# Swapping side chains on a minibinder against a cupin protein

The binder covers a mostly helical surface, rich in leucine, methionine and aromatic residues and bordered by proline-bearing loops. That surface belongs to the target, a Cupin 2 conserved barrel domain-containing protein from Mycosphaerellaceae.

Target sequence: MADFDWKRERKVIRGPFPFFDDTMIFELLDVDESEATALMRITYKGNDPLLKKGRGHPLVPPLHLHFKQTETFNVIQGEMAIVTGWGEEEKILRPDNTPFDVIPMLPHTPYCYGGDQDTIVLIRAHPAAENDPLGAVFFEHLFRLLDEAHRAKKAPDGIQVMVMQHATDSALVMLPSHAWLGSLRWRIPWLFQAGLANLGWLMGYTPEIKRFMHVD

Starting binder, with 90 residues and three helices: MDEEQFKEAADNIEELIELVEEYMEKYKDSGDITDKDAKNFEEMLELLYDMKEILKKYKKDGDYDEFKEELRELVFKRFDKFFKRFFFFR

Folding the sequences together gives this model.
Amino acid sequence: MADFDWKRERKVIRGPFPFFDDTMIFELLDVDESEATALMRITYKGNDPLLKKGRGHPLVPPLHLHFKQTETFNVIQGEMAIVTGWGEEEKILRPDNTPFDVIPMLPHTPYCYGGDQDTIVLIRAHPAAENDPLGAVFFEHLFRLLDEAHRAKKAPDGIQVMVMQHATDSALVMLPSHAWLGSLRWRIPWLFQAGLANLGWLMGYTPEIKRFMHVD
Amino acid sequence: MDEEQFKEAADNIEELIELVEEYMEKYKDSGDITDKDAKNFEEMLELLYDMKEILKKYKKDGDYDEFKEELRELVFKRFDKFFKRFFFFR
Repeated sequence: MADFDWKRERKVIRGPFPFFDDTMIFELLDVDESEATALMRITYKGNDPLLKKGRGHPLVPPLHLHFKQTETFNVIQGEMAIVTGWGEEEKILRPDNTPFDVIPMLPHTPYCYGGDQDTIVLIRAHPAAENDPLGAVFFEHLFRLLDEAHRAKKAPDGIQVMVMQHATDSALVMLPSHAWLGSLRWRIPWLFQAGLANLGWLMGYTPEIKRFMHVD
Repeated sequence: MDEEQFKEAADNIEELIELVEEYMEKYKDSGDITDKDAKNFEEMLELLYDMKEILKKYKKDGDYDEFKEELRELVFKRFDKFFKRFFFFR
């Protein structure tokens, strides 16, 4: 479990997939299970009007956290923003200040706000958690669901999002927070997510979306 | 129907109702709650109580098809609107 080799040439196992009116190219890279549960390469197109929406971009999730896994961002080219912490502090990520670790329990929202050049970022989810991985299937299906909703000009199916998000041992942070609220800041959103996810299971939802299982 | 998943959902709904009510009291006492936050919490509680009633009805009657239909109706009528507010208005 030494240092992760960010410069190693890696096979693309899924993609490239252009999403969100070609504002984003998504690729899943081959990686050993002992080193990551998912390794993604995301290319944000430079000078793209959709990216000028910043946090309004349809890919950008609400503030959220992961209970047991780290997400590490390594910017290869360009720059991106990441909002972190309960105070929602914005940081600009560049090649010279990454890799950047989003440690367990740290709320975050990554996004790109449209610079002059393409932004290329590698994102690694680690370590492996046999039962609750932020895995390759989760990321591909989530992006496909969001892209599908974007093309249909609709919000994504909220129950489906809760079912798949809950399976990754994560929580959406949907409530305002102050330090004096303690653990309520994440326990309430998690319980809300868990309740809806469990009801989704009862309604026949699954974390892996069947219509996306056979798409190239 | 998985009895374990049903029990887990019911227990989760009860715990969540208690925590949301505790959270709202703390926020009201602090004076930090906005009209938007208050409305969101009230709608969340209303949704949770409706879910609780559906679960109670199923436990008593055991009609799985009716249970699924009621949950589906609640989801499409209430939760999607609530989720859109949280997801797209942050």

All structures and binding effects here are computed predictions, and none has been measured. Each candidate carries one or more swaps in the binder and is compared with the current lead, initially the starting design.

## 1. E15M

E15M replaces a helix 1 glutamate that forms a salt bridge with target R187 and rests against target L191. Due to this swap, the predicted interaction is undermined, and the lead stays. The candidate has no reliable placement to inspect, but methionine cannot pair with arginine's charge, which may explain the loss.

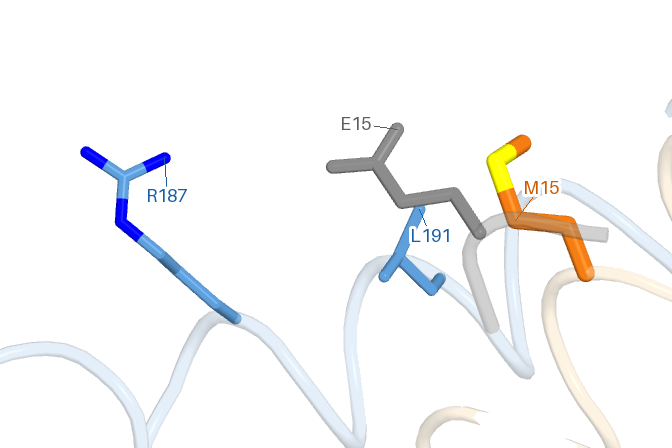
E15M beside target R187 and L191, with the old side chain gray, the new one orange and target residues blue. Only one of the repeated predictions is pictured each time, with dashes for its possible hydrogen bonds; a bond that most other predictions lack is treated as absent in the text.

## 2. K84V

K84V shortens a helix 3 side chain that touches target A155. The modelled outcome is a binder likely on par with the current lead, which is retained. Valine finds no lasting contact and the binder shifts: its F6 and A9 gain contacts while Y23 and Y27 lose some, perhaps an even trade.

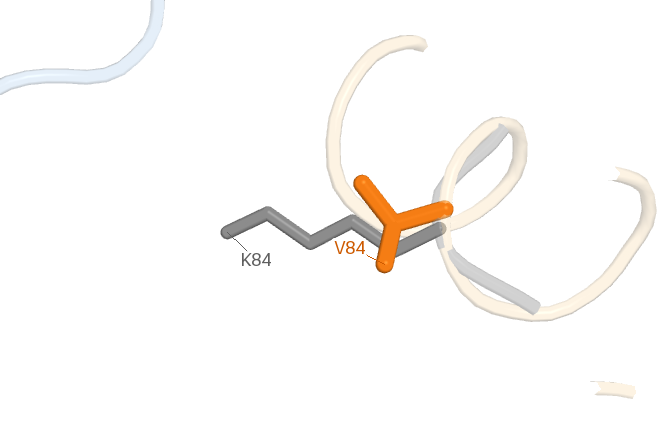
K84V, with the old binder laid onto the new pose and no target residue near enough to draw.

## 3. F41L, F82I, F88Y

Binder F41 in helix 2 meets target L175; in helix 3, F82 meets target F192, and F88 meets target A155 and P156. For F41L, F82I and F88Y together, predicted binding holds, and the lead is unchanged. L41 keeps its partner, I82 disengages and Y88 moves to target P58. None of these phenylalanines seems indispensable.

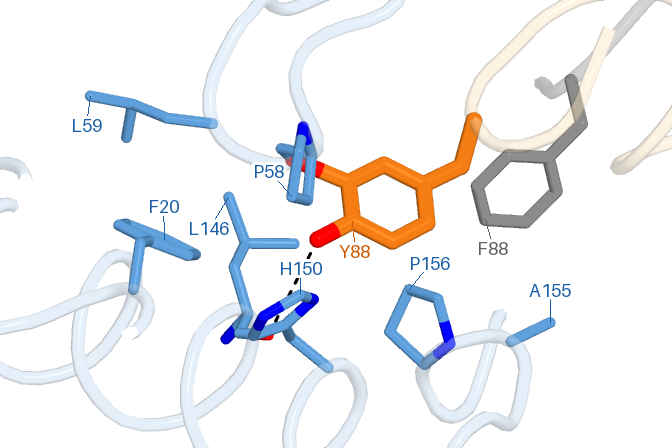
F88Y among target residues including P58, A155 and P156.

## 4. D37V

D37V removes a helix 2 carboxylate lying against target P176. With this swap tried, binding drops in the model, and the candidate is set aside. Its position on the target is uncertain. The site may prefer a polar group, or valine's branching may suit the helix poorly.

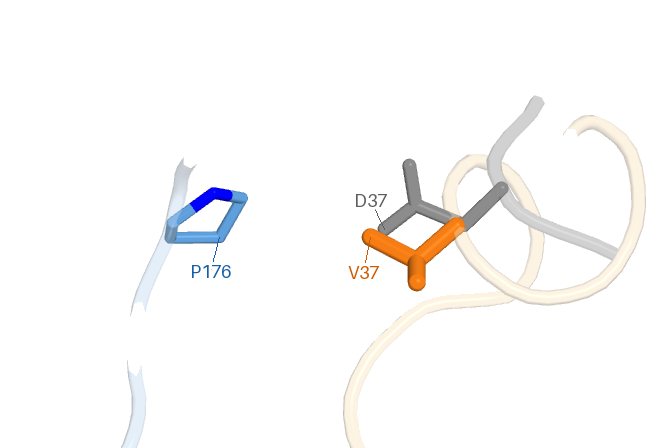
D37V next to target P176.

## 5. E22W, D37F, F82A

Binder E22 in helix 1 grazes target L184, while D37 touches target P176 and F82 touches target F192. Due to E22W, D37F and F82A, the computed interaction is severely undermined, so the lead stands. No dependable pose emerges. Losing D37 again may contribute, although the swaps cannot be separated.

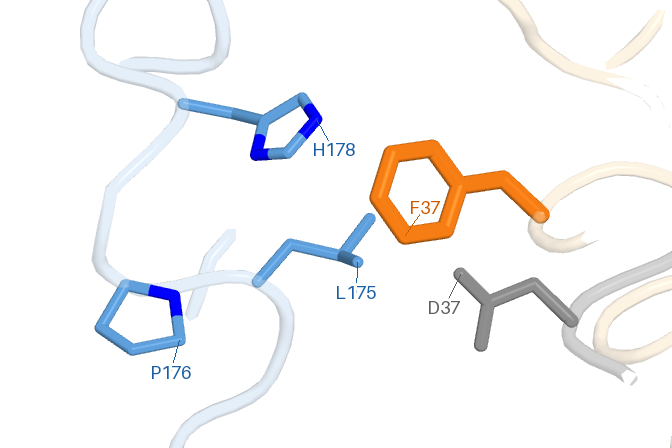
D37F with target L175, P176 and H178.

## 6. Q5E, E22D, M44V

In helix 1, binder Q5 brushes target W201 and L202, and E22 brushes target L184; M44 in helix 2 leans on target F192. Q5E, E22D and M44V give a binder predicted to be far looser than the current lead, and are dropped. The complex is too uncertain to read. Added charge and reduced hydrophobic reach are both possible causes.

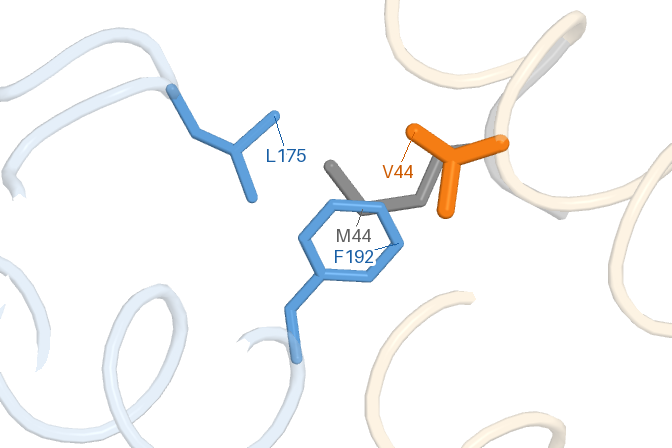
M44V near target L175 and F192.

## 7. Q5H

Q5H puts a ring where glutamine only skims target W201 and L202. Predicted binding improves greatly, and this candidate becomes the current lead. Histidine settles against target N198, W201 and L202, while binder F6, A9 and N12 gain target L202, L199 and G195, respectively. Binder Y23, Y27 and V75 give up contacts elsewhere. A compact ring that is both flat and polar plausibly suits this mix of amide, aromatic and aliphatic neighbors, helping seat the start of helix 1.

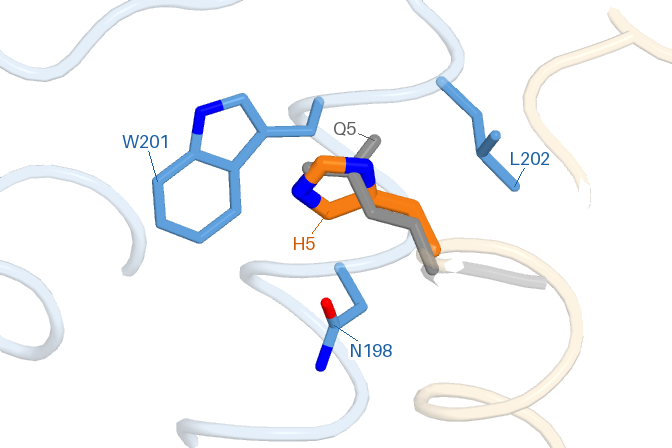
Q5H with target N198, W201 and L202.

## 8. A9V, Y23W, Y64I

In helix 1, binder A9 contacts target L199, and Y23 contacts target W180 and L181. Binder Y64 in helix 3 hydrogen-bonds to the backbone of target L202. With A9V, Y23W and Y64I tried, modelled binding drops sharply, and the lead stays. No trustworthy arrangement results. Isoleucine lacks tyrosine's hydroxyl, and the enlarged helix 1 residues may crowd the interface.

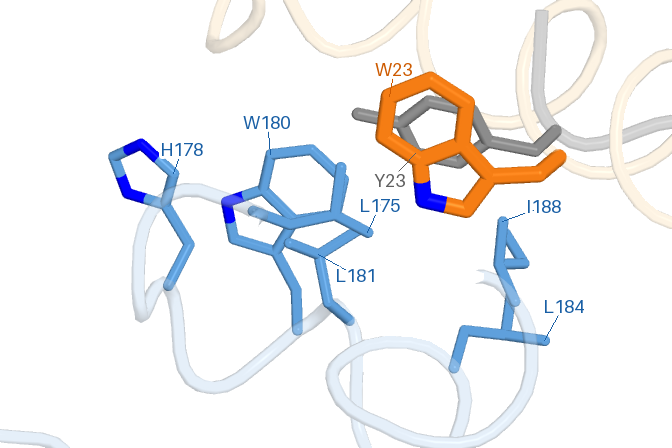
Y23W amid target residues including W180, L181 and L184.

## 9. H5F

H5F replaces the histidine lying against target N198, W201 and L202. Due to this swap, the predicted interaction is badly undermined, so histidine is kept. Phenylalanine retains only target W201, and distant binder residues L19, D37 and M44 lose contacts. Aromaticity alone appears insufficient; histidine's polarity or smaller size probably matters.

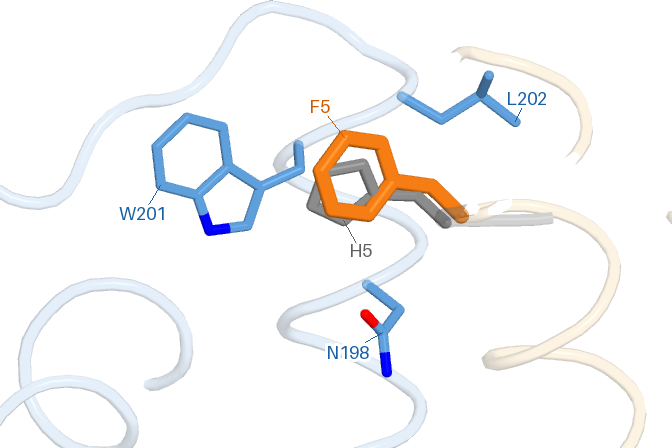
H5F with target N198, W201 and L202.

## 10. F76I, F86L, F87L

In helix 3, binder F76 touches target I159, L199 and M203; F86 touches target P62 and M174; and F87 touches target P62 and P156. F76I, F86L and F87L give a binder computed to be on par with the current lead, and are not adopted. I76 disengages, but L86 keeps target M174 and L87 keeps target P62. Smaller hydrophobic residues seem adequate here.

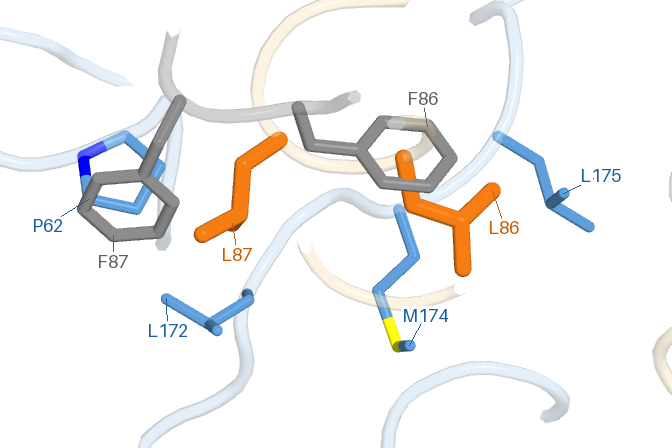
F87L and F86L near target P62, L172, M174 and L175, with the old binder laid onto the new pose.

## 11. H5L, S30I, D37L

Binder H5 sits on target N198, W201 and L202, loop residue S30 on target W180, and D37 on target P176. For H5L, S30I and D37L, predicted binding worsens greatly, leaving the lead in place. The binder cannot be positioned with confidence. Each swap trades a polar group for hydrocarbon, and earlier single swaps cast suspicion on positions 5 and 37.

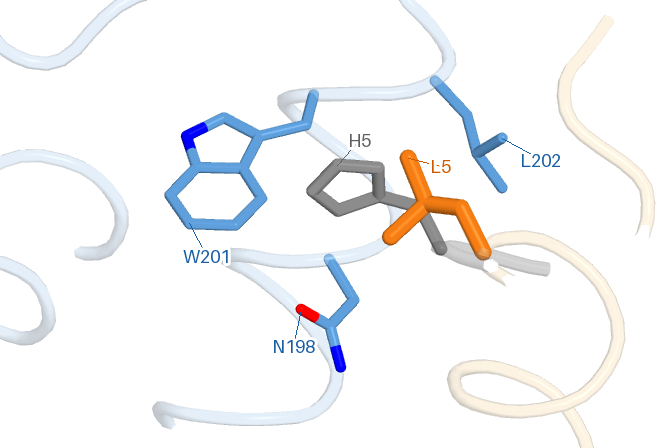
H5L with target N198, W201 and L202.

## 12. L47V

L47V trims a helix 2 leucine that reaches target F192. With this swap tried, computed binding drops, and leucine stays. Valine has no stable contact, and neighboring binder L48 also loses target F192. The shorter side chain probably cannot span the gap to that ring.

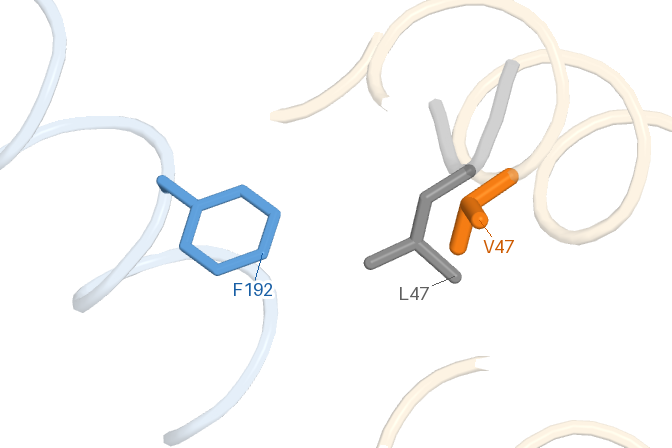
L47V beside target F192.

## 13. E15L

E15L replaces the glutamate that pairs with target R187 and touches target L191. Due to this swap, the modelled interaction is undermined, and the lead stands. Leucine keeps the hydrophobic contact but loses the salt bridge. Together with E15M, this suggests that the charge is useful.

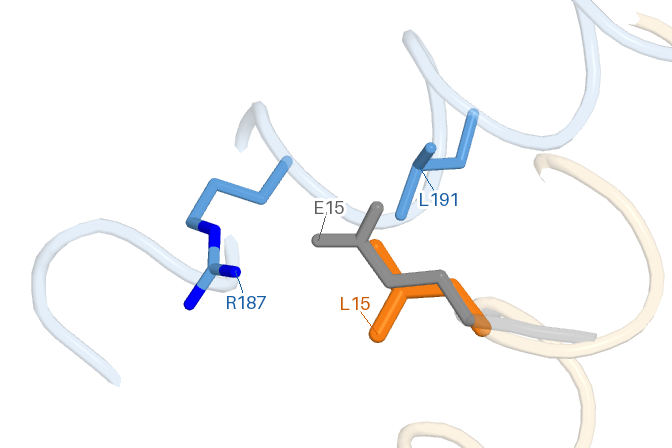
E15L beside target R187 and L191.

## 14. F6N, N12S, F88Y

In helix 1, binder F6 meets target L202, and N12 touches target A194 and G195 while hydrogen-bonding to target N198. Binder F88 grazes target A155. F6N, N12S and F88Y give a binder expected to be looser than the current lead, and are discarded. In a shifted pose, N6 hardly reaches target L202, S12 keeps only target A194, and Y88 meets target R55. Binder E15 loses its salt bridge, so poorer seating of helix 1 may be responsible.

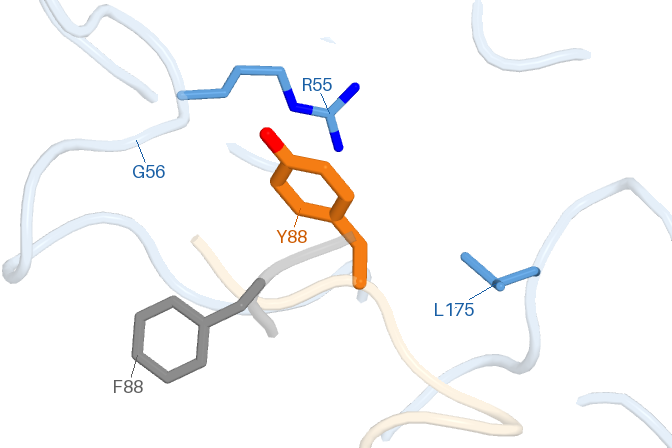
F88Y near target R55, G56 and L175, with the old binder laid onto the new pose.

## 15. H5N, L47H, L71R

Binder H5 contacts target N198, W201 and L202, L47 contacts target F192, and L71 in helix 3 contacts target L199 and M203. For H5N, L47H and L71R, predicted binding worsens severely, and none is kept. No credible pose is available. Burying polar or charged groups against hydrophobic partners could be costly, as could losing the ring at position 5.

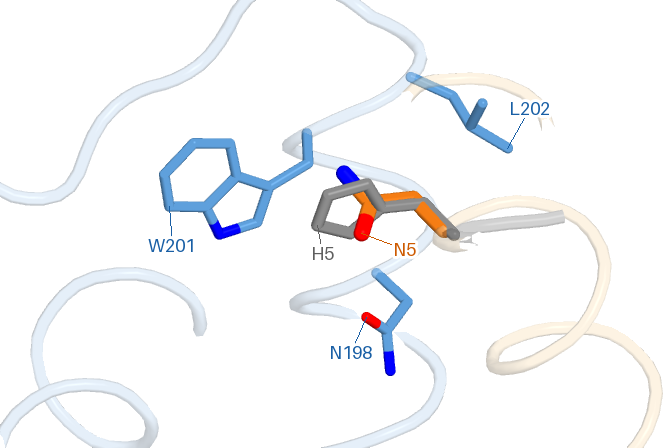
H5N with target N198, W201 and L202.

## 16. N40W, F76A, F82M

Binder N40 in helix 2 scarcely reaches target L175, F76 touches target I159, L199 and M203, and F82 touches target M174 and F192. With N40W, F76A and F82M tried, modelled binding rises, and all three join Q5H in the current lead. W40 lies against target M174 and P176 and hydrogen-bonds to the former's backbone. A76 loses steady contact, and M82 only brushes its partners. Tryptophan's broad ring and hydrogen-bond donor may suit this loop, though no candidate isolates its contribution.

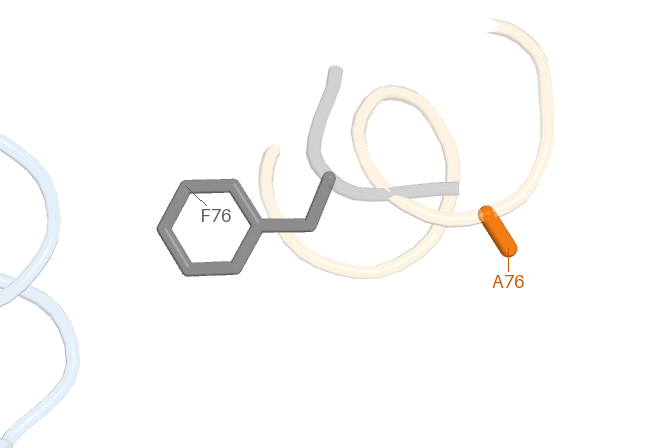
F76A, with the old binder laid onto the new pose and no target residue near enough to draw.

## 17. F79E

F79E puts a charge in helix 3, where phenylalanine nestles among target G158, I159, M162, F192 and L196. Due to this swap, the predicted interaction is heavily undermined, and the lead stays. Glutamate merely grazes target A155, and binder W40 loses its hydrogen bond. This hydrophobic patch probably offers nothing to repay stripping water from a carboxylate.

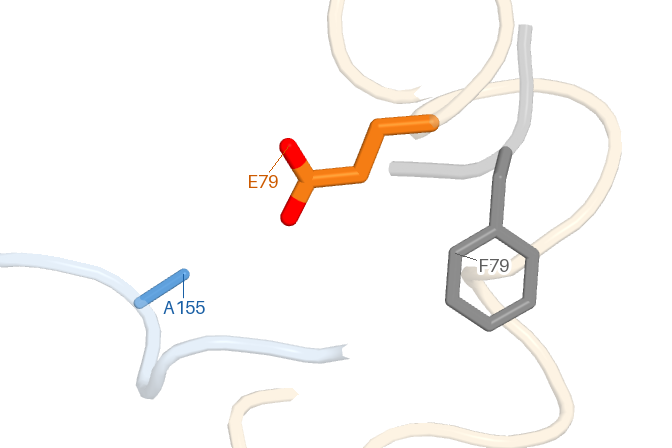
F79E near target A155, with the old binder laid onto the new pose.

## 18. D2N

D2N neutralizes a helix 1 aspartate that skims target L202. The computed outcome is a binder likely looser than the current lead, so aspartate stays. Asparagine makes the same glancing contact. Elsewhere, binder H5 gains a hydrogen bond while W40 loses one, and the contacts do not clearly explain the result.

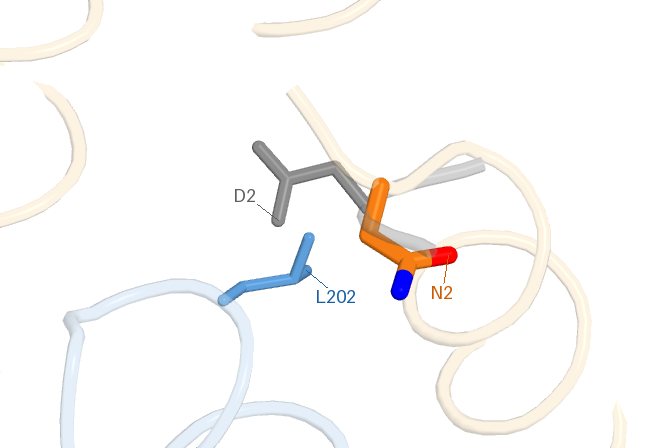
D2N beside target L202.

## What this target wants from a binder

The best design is candidate 16, carrying Q5H, N40W, F76A and F82M. It has a confidently modelled interface and is predicted to bind far better than the start.

Final sequence: MDEEHFKEAADNIEELIELVEEYMEKYKDSGDITDKDAKWFEEMLELLYDMKEILKKYKKDGDYDEFKEELRELVAKRFDKMFKRFFFFR

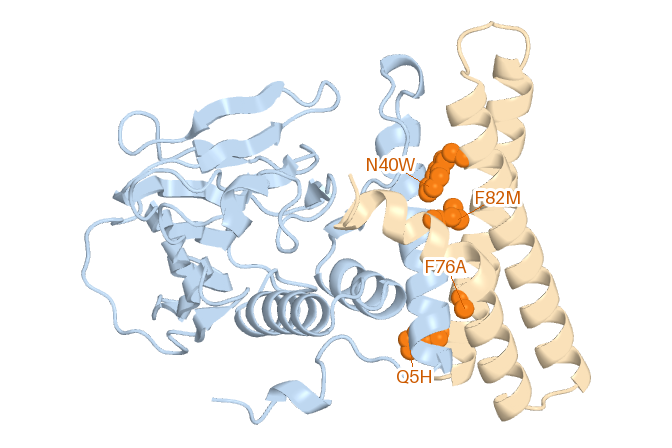
The final complex, with the target pale blue, the binder pale orange and side chains that differ from the start as orange spheres.

The predictions favor a hydrophobic center, with binder F79 against the patch around target M162 and F192, and a side chain with leucine's reach at position 47. Binder L16, M44, L71 and F83 extend that surface, though none is tested alone. Binder positions 41, 76, 82, 86 and 87 accept smaller hydrophobic residues in some combinations.

Around that center, the predictions favor specific polar chemistry: histidine at binder position 5, aspartate at 37 and glutamate at 15. In the final model, D37 hydrogen-bonds to target H178, while E15 touches target L191 without its earlier salt bridge, leaving the role of its charge less certain. Tryptophan at binder position 40 is favored together with its companion swaps, and aspartate is preferred to asparagine at position 2.

The predictions argue against placing charge in the hydrophobic center, shortening binder L47, or swapping the polar residues at binder positions 5, 15 and 37 for purely hydrophobic ones.